Researcher: How does a nanobody grip a site made of helix surfaces and short loops, where greasy side chains lie among charges and exposed backbone? The target is SarZ, an HTH-type transcriptional regulator from Pseudomonadota.

Target sequence: MGELFSRRIAPYGVTLPMYRVMAVLMEFPGKSLGELCSMTTVELSTLSRLIGTMENKGLVSRRRQENNARTVEIYLTDEGQTMLAELMPIAKHYEDVATGGMSAAQIKALKKTLSEIFVRLDAIEEEMSEPQQD

Starting nanobody: QVQLQESGGGLVQAGGSLRLSCAASGTIFRINYSGWYRQAPGKERELVAGIYGVGSTNYADSVKGRFTISRDNAKNTVYLQMNSLKPEDTAVYYCAVDVTTPENLDELDDYWGQGTQVTVSS

This is the structural model for those sequences.
Amino acid sequence: MGELFSRRIAPYGVTLPMYRVMAVLMEFPGKSLGELCSMTTVELSTLSRLIGTMENKGLVSRRRQENNARTVEIYLTDEGQTMLAELMPIAKHYEDVATGGMSAAQIKALKKTLSEIFVRLDAIEEEMSEPQQD
Amino acid sequence: QVQLQESGGGLVQAGGSLRLSCAASGTIFRINYSGWYRQAPGKERELVAGIYGVGSTNYADSVKGRFTISRDNAKNTVYLQMNSLKPEDTAVYYCAVDVTTPENLDELDDYWGQGTQVTVSS
Repeated sequence: MGELFSRRIAPYGVTLPMYRVMAVLMEFPGKSLGELCSMTTVELSTLSRLIGTMENKGLVSRRRQENNARTVEIYLTDEGQTMLAELMPIAKHYEDVATGGMSAAQIKALKKTLSEIFVRLDAIEEEMSEPQQD
Repeated sequence: QVQLQESGGGLVQAGGSLRLSCAASGTIFRINYSGWYRQAPGKERELVAGIYGVGSTNYADSVKGRFTISRDNAKNTVYLQMNSLKPEDTAVYYCAVDVTTPENLDELDDYWGQGTQVTVSS
């Protein structure tokens, strides 16, 4: 599912992780790199590289807080907001196709079920990260 | 592998015109973005103009109405037509492209040109 969307938006010069960062910044402007890392679950060095690429394209800008110059906040530019507005209908279409016309109640139930599966899979990942001692 | 070949720079009098070209060669599935950047001595590199794979364009405020970015997809070439040049436009101009290659269909790879000098005399 994510691969199809990624291929569809690539001609816009945007990867799926970049799209997700833009969506977060539209909802929650002025986030630091660390906050974005927590909100997107993207590894910090990868996120820093993505932000650099987006800045080079004029999609985001960095600003220092007036009362804390060590904290750099990330904002969408006007161009970034325009780009996201073009991409959001595409994302909506792929979501609609993927859900097959499911009701809001069905989607909510599906999300709950997936969250439960994620918790179980997360426990497996923790188990796999432990050394074997036989 | 992808290589960029820039051309068209040089010395021109204020009010004159130049056309920069950047030809991309190598194994390219798609060009997703092409940009022209410039850097004057002692200054940071800045975006001048960009064109996305879908055709939309953007320009720095300082060049709007004077510069036009365009492309020829058959030649994998991006152009910057620079009209009404001013001494402030003097800089090294860099081409950058963001491509999808057959070796890396899932990511965008950035390639940069070596730069071409544009000098505008008053």

Modeller: It needs both nonpolar packing and well-placed polar partners. All structures and outcomes here are computed predictions, untested by experiment. Numbering runs sequentially along each chain, not by an antibody scheme.

At the start, the nanobody's CDR1 and CDR2 lie against target A10, P11, Y12 and M83. Its Y33 and D98 meet target K57, and its framework Y37 hydrogen-bonds to the backbone of target N56.

Researcher: What does L108R do in CDR3?

Modeller: It is predicted to be helpful, and this mutant becomes the working design. Leucine lies against the target's G13, V14 and T15 loop. Arginine instead packs against target A10 and hydrogen-bonds to the V14 backbone, which may outweigh having the positive K57 nearby.

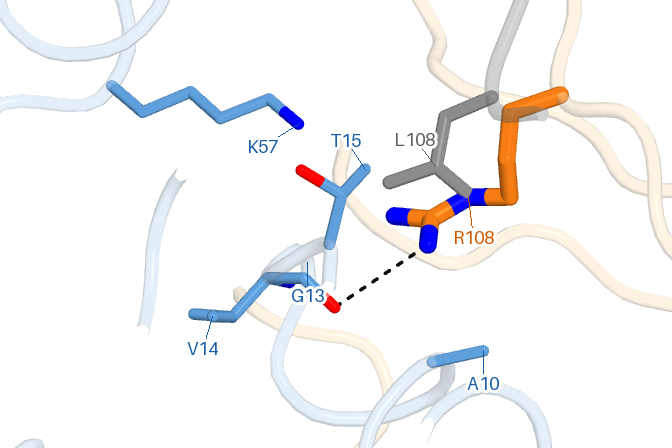
L108R beside target A10, V14 and K57, with the old side chain gray, the new one orange and target residues blue. Each close-up shows one of several predicted models, with close polar atoms joined by dashes; only those that persist from model to model count as bonds in the text.

Researcher: And G53N, in CDR2?

Modeller: The prediction is that it is very harmful. G53 makes a backbone-to-backbone hydrogen bond with target P11, and the mutant has no reliable placement. Asparagine could make that same bond, so the contacts don't explain the loss.

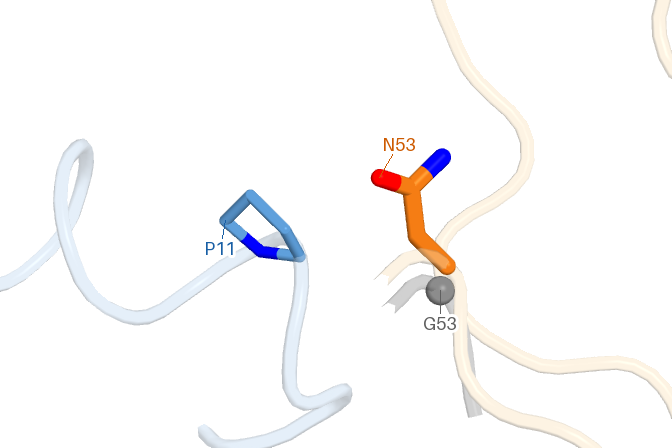
G53N beside target P11.

Researcher: What about Y33L+Y52G+D98S?

Modeller: That is predicted to be very harmful, with no dependable binding mode. It removes the Y33 ring and D98 salt bridge from target K57. It also removes Y52, which covers target Y12, L59 and M83 and hydrogen-bonds to the K57 backbone. Any of these losses could matter.

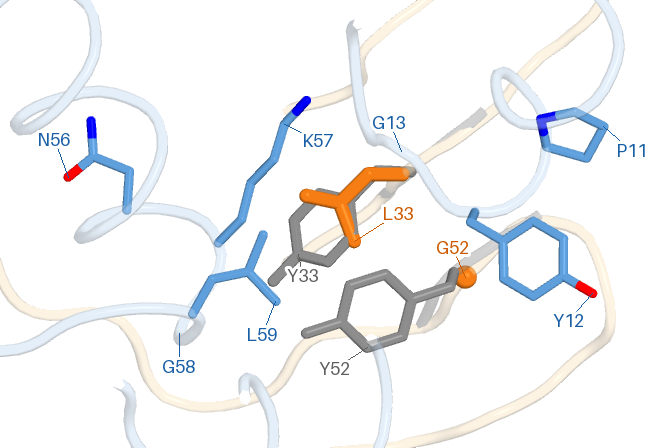
Y52G and Y33L laid onto the earlier pose, near target Y12, K57 and L59.

Researcher: How does N32I+Y33N+Y59L+D98Y fare?

Modeller: It comes out as strongly harmful, and its position on the target is uncertain. The nanobody's N32 normally touches target A10, while Y59 has no consistent partner. Replacing both Y33 and D98 again disturbs the surroundings of target K57, a plausible but unproven cause.

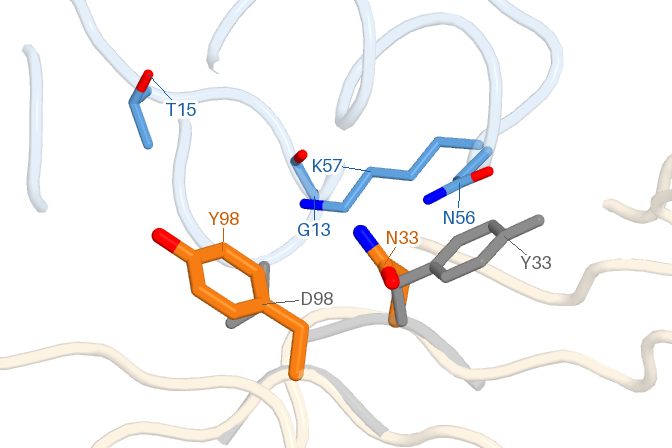
Y33N and D98Y laid onto the earlier pose, near target N56 and K57.

Researcher: And R30I+S56D+Y59M+D98S?

Modeller: Harmful, by prediction, and the nanobody sits differently. Position 30 in CDR1 leaves target P11 for A85, M88 and P89, while D56 grazes target H93. S98 has no salt bridge, and position 59 stays unengaged. The new nonpolar packing apparently fails to make up for the old arrangement.

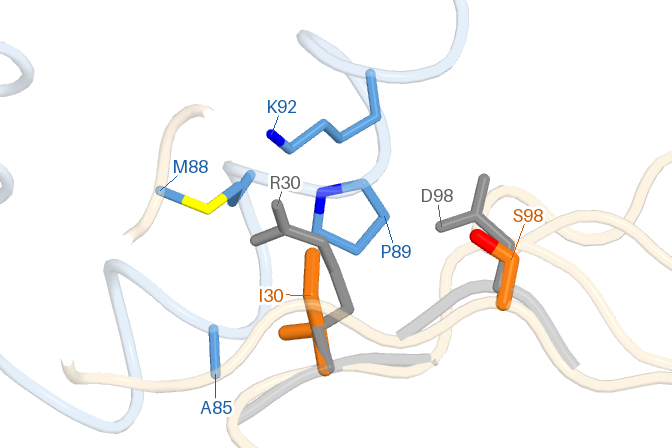
R30I and D98S with the old binder laid onto the new pose, near target A85, M88 and P89.

Researcher: What does Y33I do by itself?

Modeller: It is predicted to be very harmful, leaving no trustworthy pose. Tyrosine offers a flat ring to the long side chain of target K57. Isoleucine is shorter and branched, so I infer that being hydrophobic is not enough here.

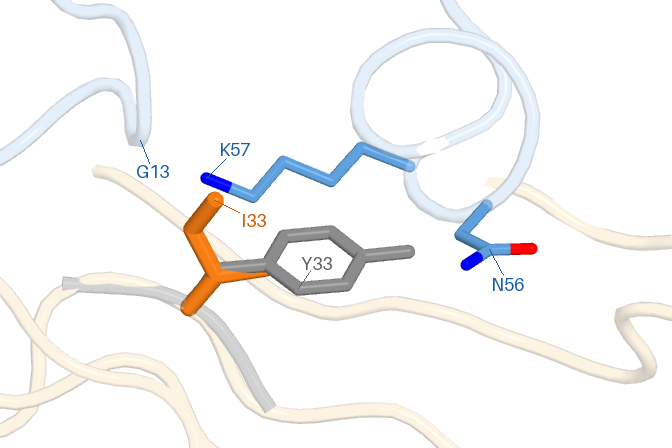
Y33I laid onto the earlier pose, near target N56 and K57.

Researcher: What about Y33F+Y52L+Y59D+D106K?

Modeller: The modelled effect is strongly harmful, with no settled placement. Position 33 keeps a ring, but 52 loses its ring and hydroxyl. D106K in CDR3 removes a possible repulsion from target E3, yet puts a positive charge in place of R7's salt-bridge partner. The effects, including that of Y59D, can't be separated.

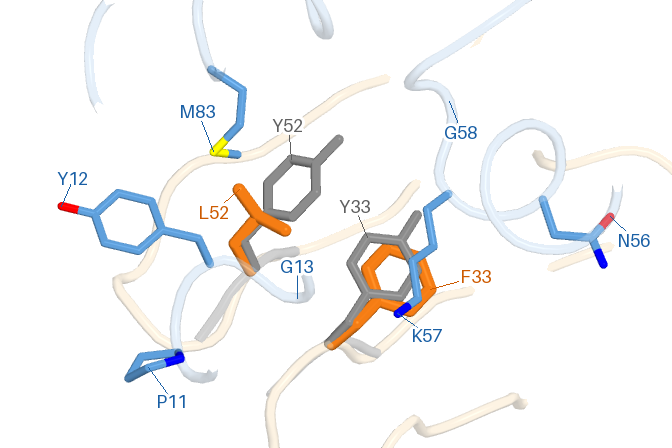
Y52L and Y33F laid onto the earlier pose, near target Y12, K57 and M83.

Researcher: And Y52F+G53N+P102A?

Modeller: This combination is predicted to be helpful and becomes the working design, retaining R108. F52 gives up the hydrogen bond to target K57 but packs against Y12, G13, K57, L59 and M83. N53 keeps the backbone bond to target P11 and adds packing there. Position 102 in CDR3 has no lasting contact either way.

Since G53N alone is harmful, its effect depends on its company. Losing the neighbouring hydroxyl may let the loop settle differently, though P102A could also contribute.

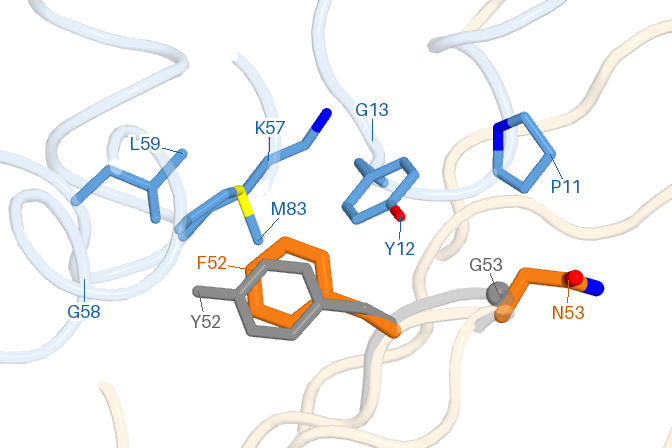
Y52F and G53N near target P11, Y12, L59 and M83.

Researcher: What comes of R30K+Y33F+F52R?

Modeller: A harmful change is predicted. K30 loses target P11, while F33 still rests on K57. R52 gains hydrogen bonds to the target's Y12 and K57 backbones and a salt bridge with E79, but leaves G13 and L59. The nanobody's N58 also loses its bond to the K57 backbone. New polar bonds need not mean a better design.

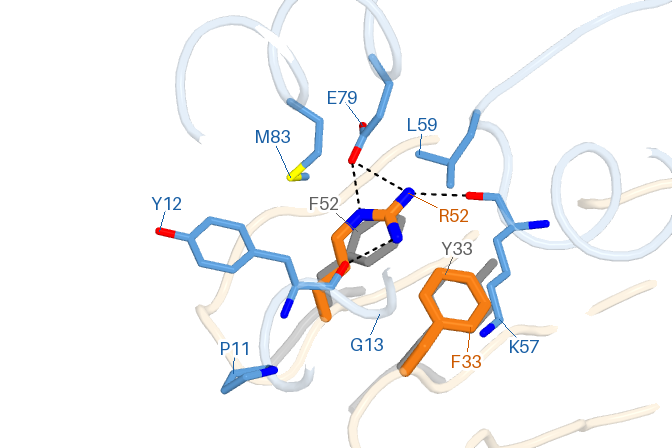
F52R and Y33F near target Y12, K57 and E79.

Researcher: And Y33F+F52Y+N53F?

Modeller: Those are predicted to be very harmful together, although the contacts change little. F33 stays on target K57, and F53 keeps both interactions with P11. Y52 regains its bond to the K57 backbone but loses packing against K57 and L59. That hardly accounts for so large a drop.

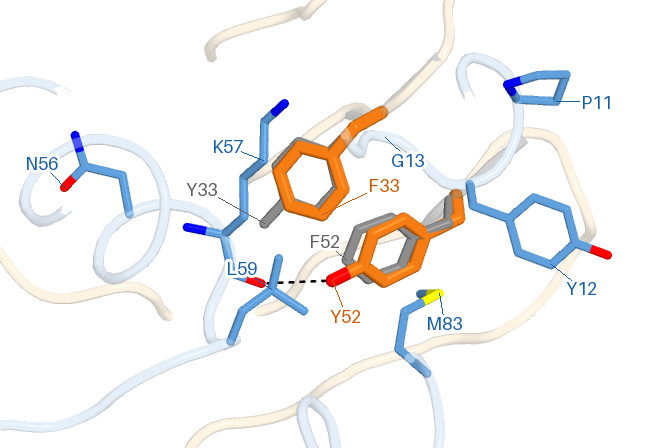
F52Y and Y33F near target Y12, K57 and M83.

Researcher: How about R30K+V54A+D98S+D110N?

Modeller: The prediction is strongly harmful, with no convincing pose. V54 in CDR2 bonds to the target's P11 backbone and packs against P11 and Y12, a space alanine would fill less well. R30's contact with P11 and D98's salt bridge are also at stake, whereas D110 only brushes target T53.

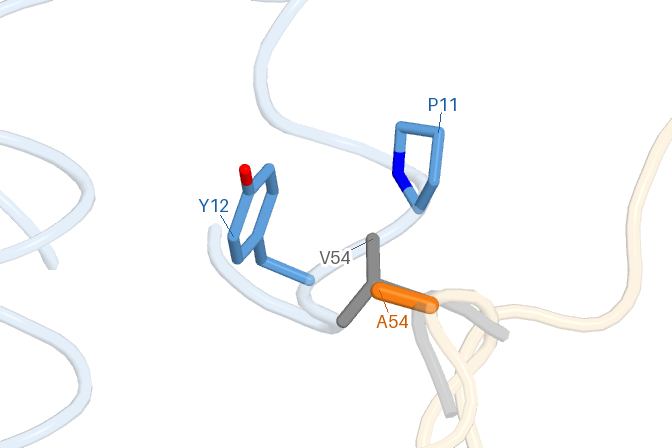
V54A laid onto the earlier pose, near target P11 and Y12.

Researcher: What does R108S do?

Modeller: It is predicted to be harmful. Serine loses arginine's contact with target A10, and the nanobody's F52 loses target G13. Removing a positive charge near K57 brings no net benefit, suggesting that arginine's reach matters more.

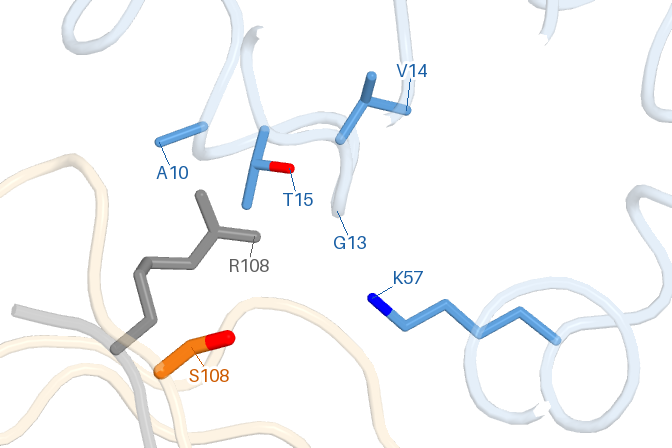
R108S near target A10, V14 and K57.

Researcher: And L105A, in CDR3?

Modeller: That one is predicted to be harmless, with essentially no change, so the working design stays as it is. Neither side chain keeps a contact with the target, which fits the result.

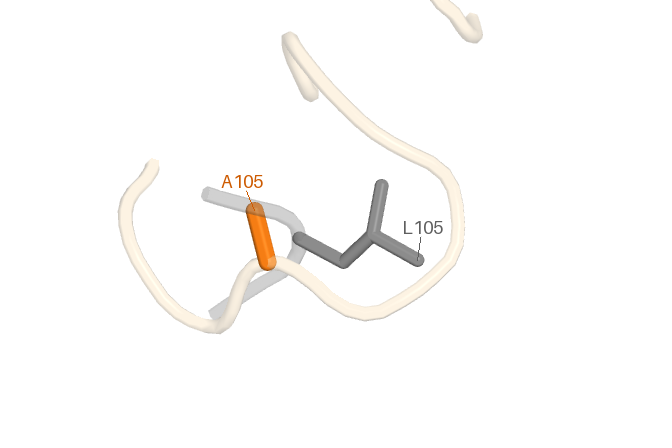
L105A, with no target residue close enough to be drawn.

Researcher: What about R30I+Y33W+N58S+R108D?

Modeller: This mutant is predicted to be very harmful and cannot be placed with confidence. It alters the partners of target P11, K57 and A10, and shortens N58, which bonds to the K57 backbone and touches E79. Aspartate at 108 might attract K57, but any such gain fails to rescue the set.

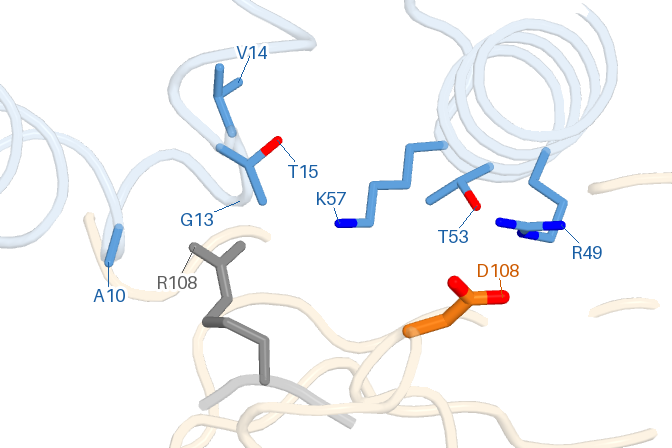
R108D laid onto the earlier pose, near target A10, R49 and K57.

Researcher: And S56D alone, in CDR2?

Modeller: Very harmful, according to the prediction. Serine only skims target M83, but aspartate puts a negative charge near target E86, and the nanobody's F52 loses L59. Repulsion at the edge may unsettle the central packing.

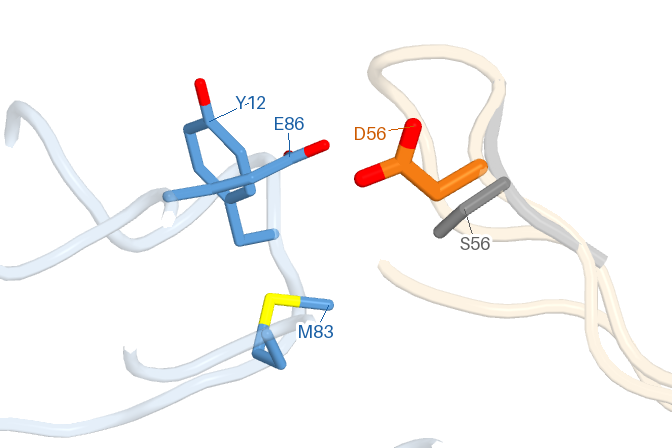
S56D near target Y12, M83 and E86.

Researcher: How does R30L+N32V+R108I do?

Modeller: It is predicted to be strongly harmful. L30 leaves target P11 and just grazes A10, V32 moves from A10 to G13, and I108 shifts to T15 and M18. The nanobody's L105 picks up target S6 and R7, and its D106 picks up P17. However, D106 loses the R7 salt bridge and F52 loses G13 and L59, so the added grease seems to pull the interface out of register.

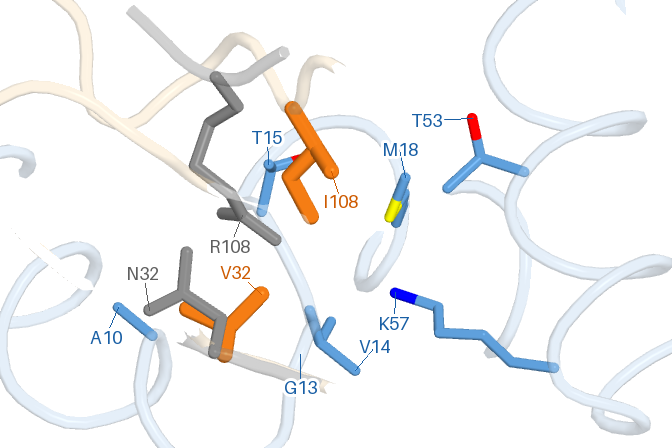
R108I and N32V with the old binder laid onto the new pose, near target G13, T15 and M18.

Researcher: And T100S+L105A+D106N+E107Q, all in CDR3?

Modeller: They are predicted to be helpful and are carried forward. A105 now makes a backbone hydrogen bond to target E3 and packs against S6 and R7. N106 gives up the R7 salt bridge but also ends the like-charge pairing with E3. S100 lightly touches target A10, and position 107 remains unengaged. L105A alone is neutral, so removing two negative charges may let the loop approach this helix, though no single mutation can be credited.

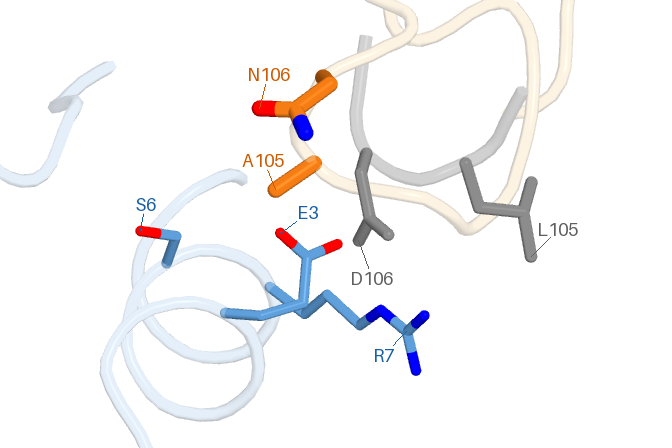
L105A and D106N with the old binder laid onto the new pose, near target E3, S6 and R7.

Researcher: Which design is best overall?

Modeller: That last mutant, with Y52F+G53N+T100S+P102A+L105A+D106N+E107Q+L108R relative to the start. It is predicted to be far better than the starting nanobody, with a confidently modelled interface.

Final nanobody: QVQLQESGGGLVQAGGSLRLSCAASGTIFRINYSGWYRQAPGKERELVAGIFNVGSTNYADSVKGRFTISRDNAKNTVYLQMNSLKPEDTAVYYCAVDVSTAENANQRDDYWGQGTQVTVSS

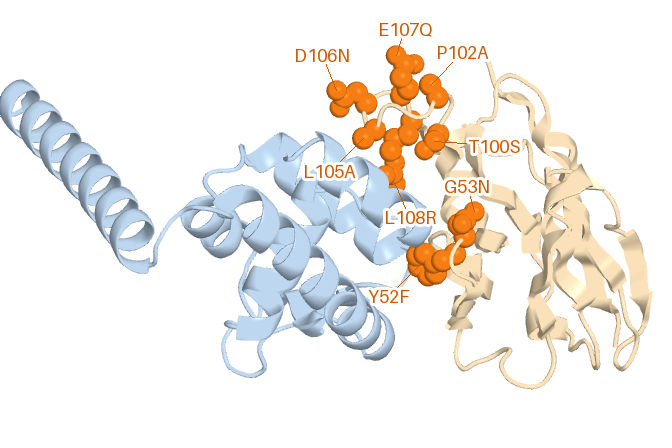
The final complex, with the target pale blue, the binder pale orange and side chains that differ from the start as orange spheres.

Researcher: So what does this target want from a binder?

Modeller: The predictions favor phenylalanine at nanobody position 52, over target Y12, G13, L59 and M83, in company with N53. The backbones of 53 and 54 bond to target P11, with V54 and R30 adding packing. Target K57 is best served by the Y33 ring, the D98 charge and N58's bond to its backbone, although the latter two are never changed alone. Y37 holds the neighbouring target N56.

In CDR3, the predictions favor a long arginine at 108 reaching target A10, and alanine at 105 together with neutral 106 and 107 beside the E3 to R7 helix. They disfavor isoleucine at 33, serine at 108, an acid at 56 near target E86, and asparagine at 53 without its accompanying mutations.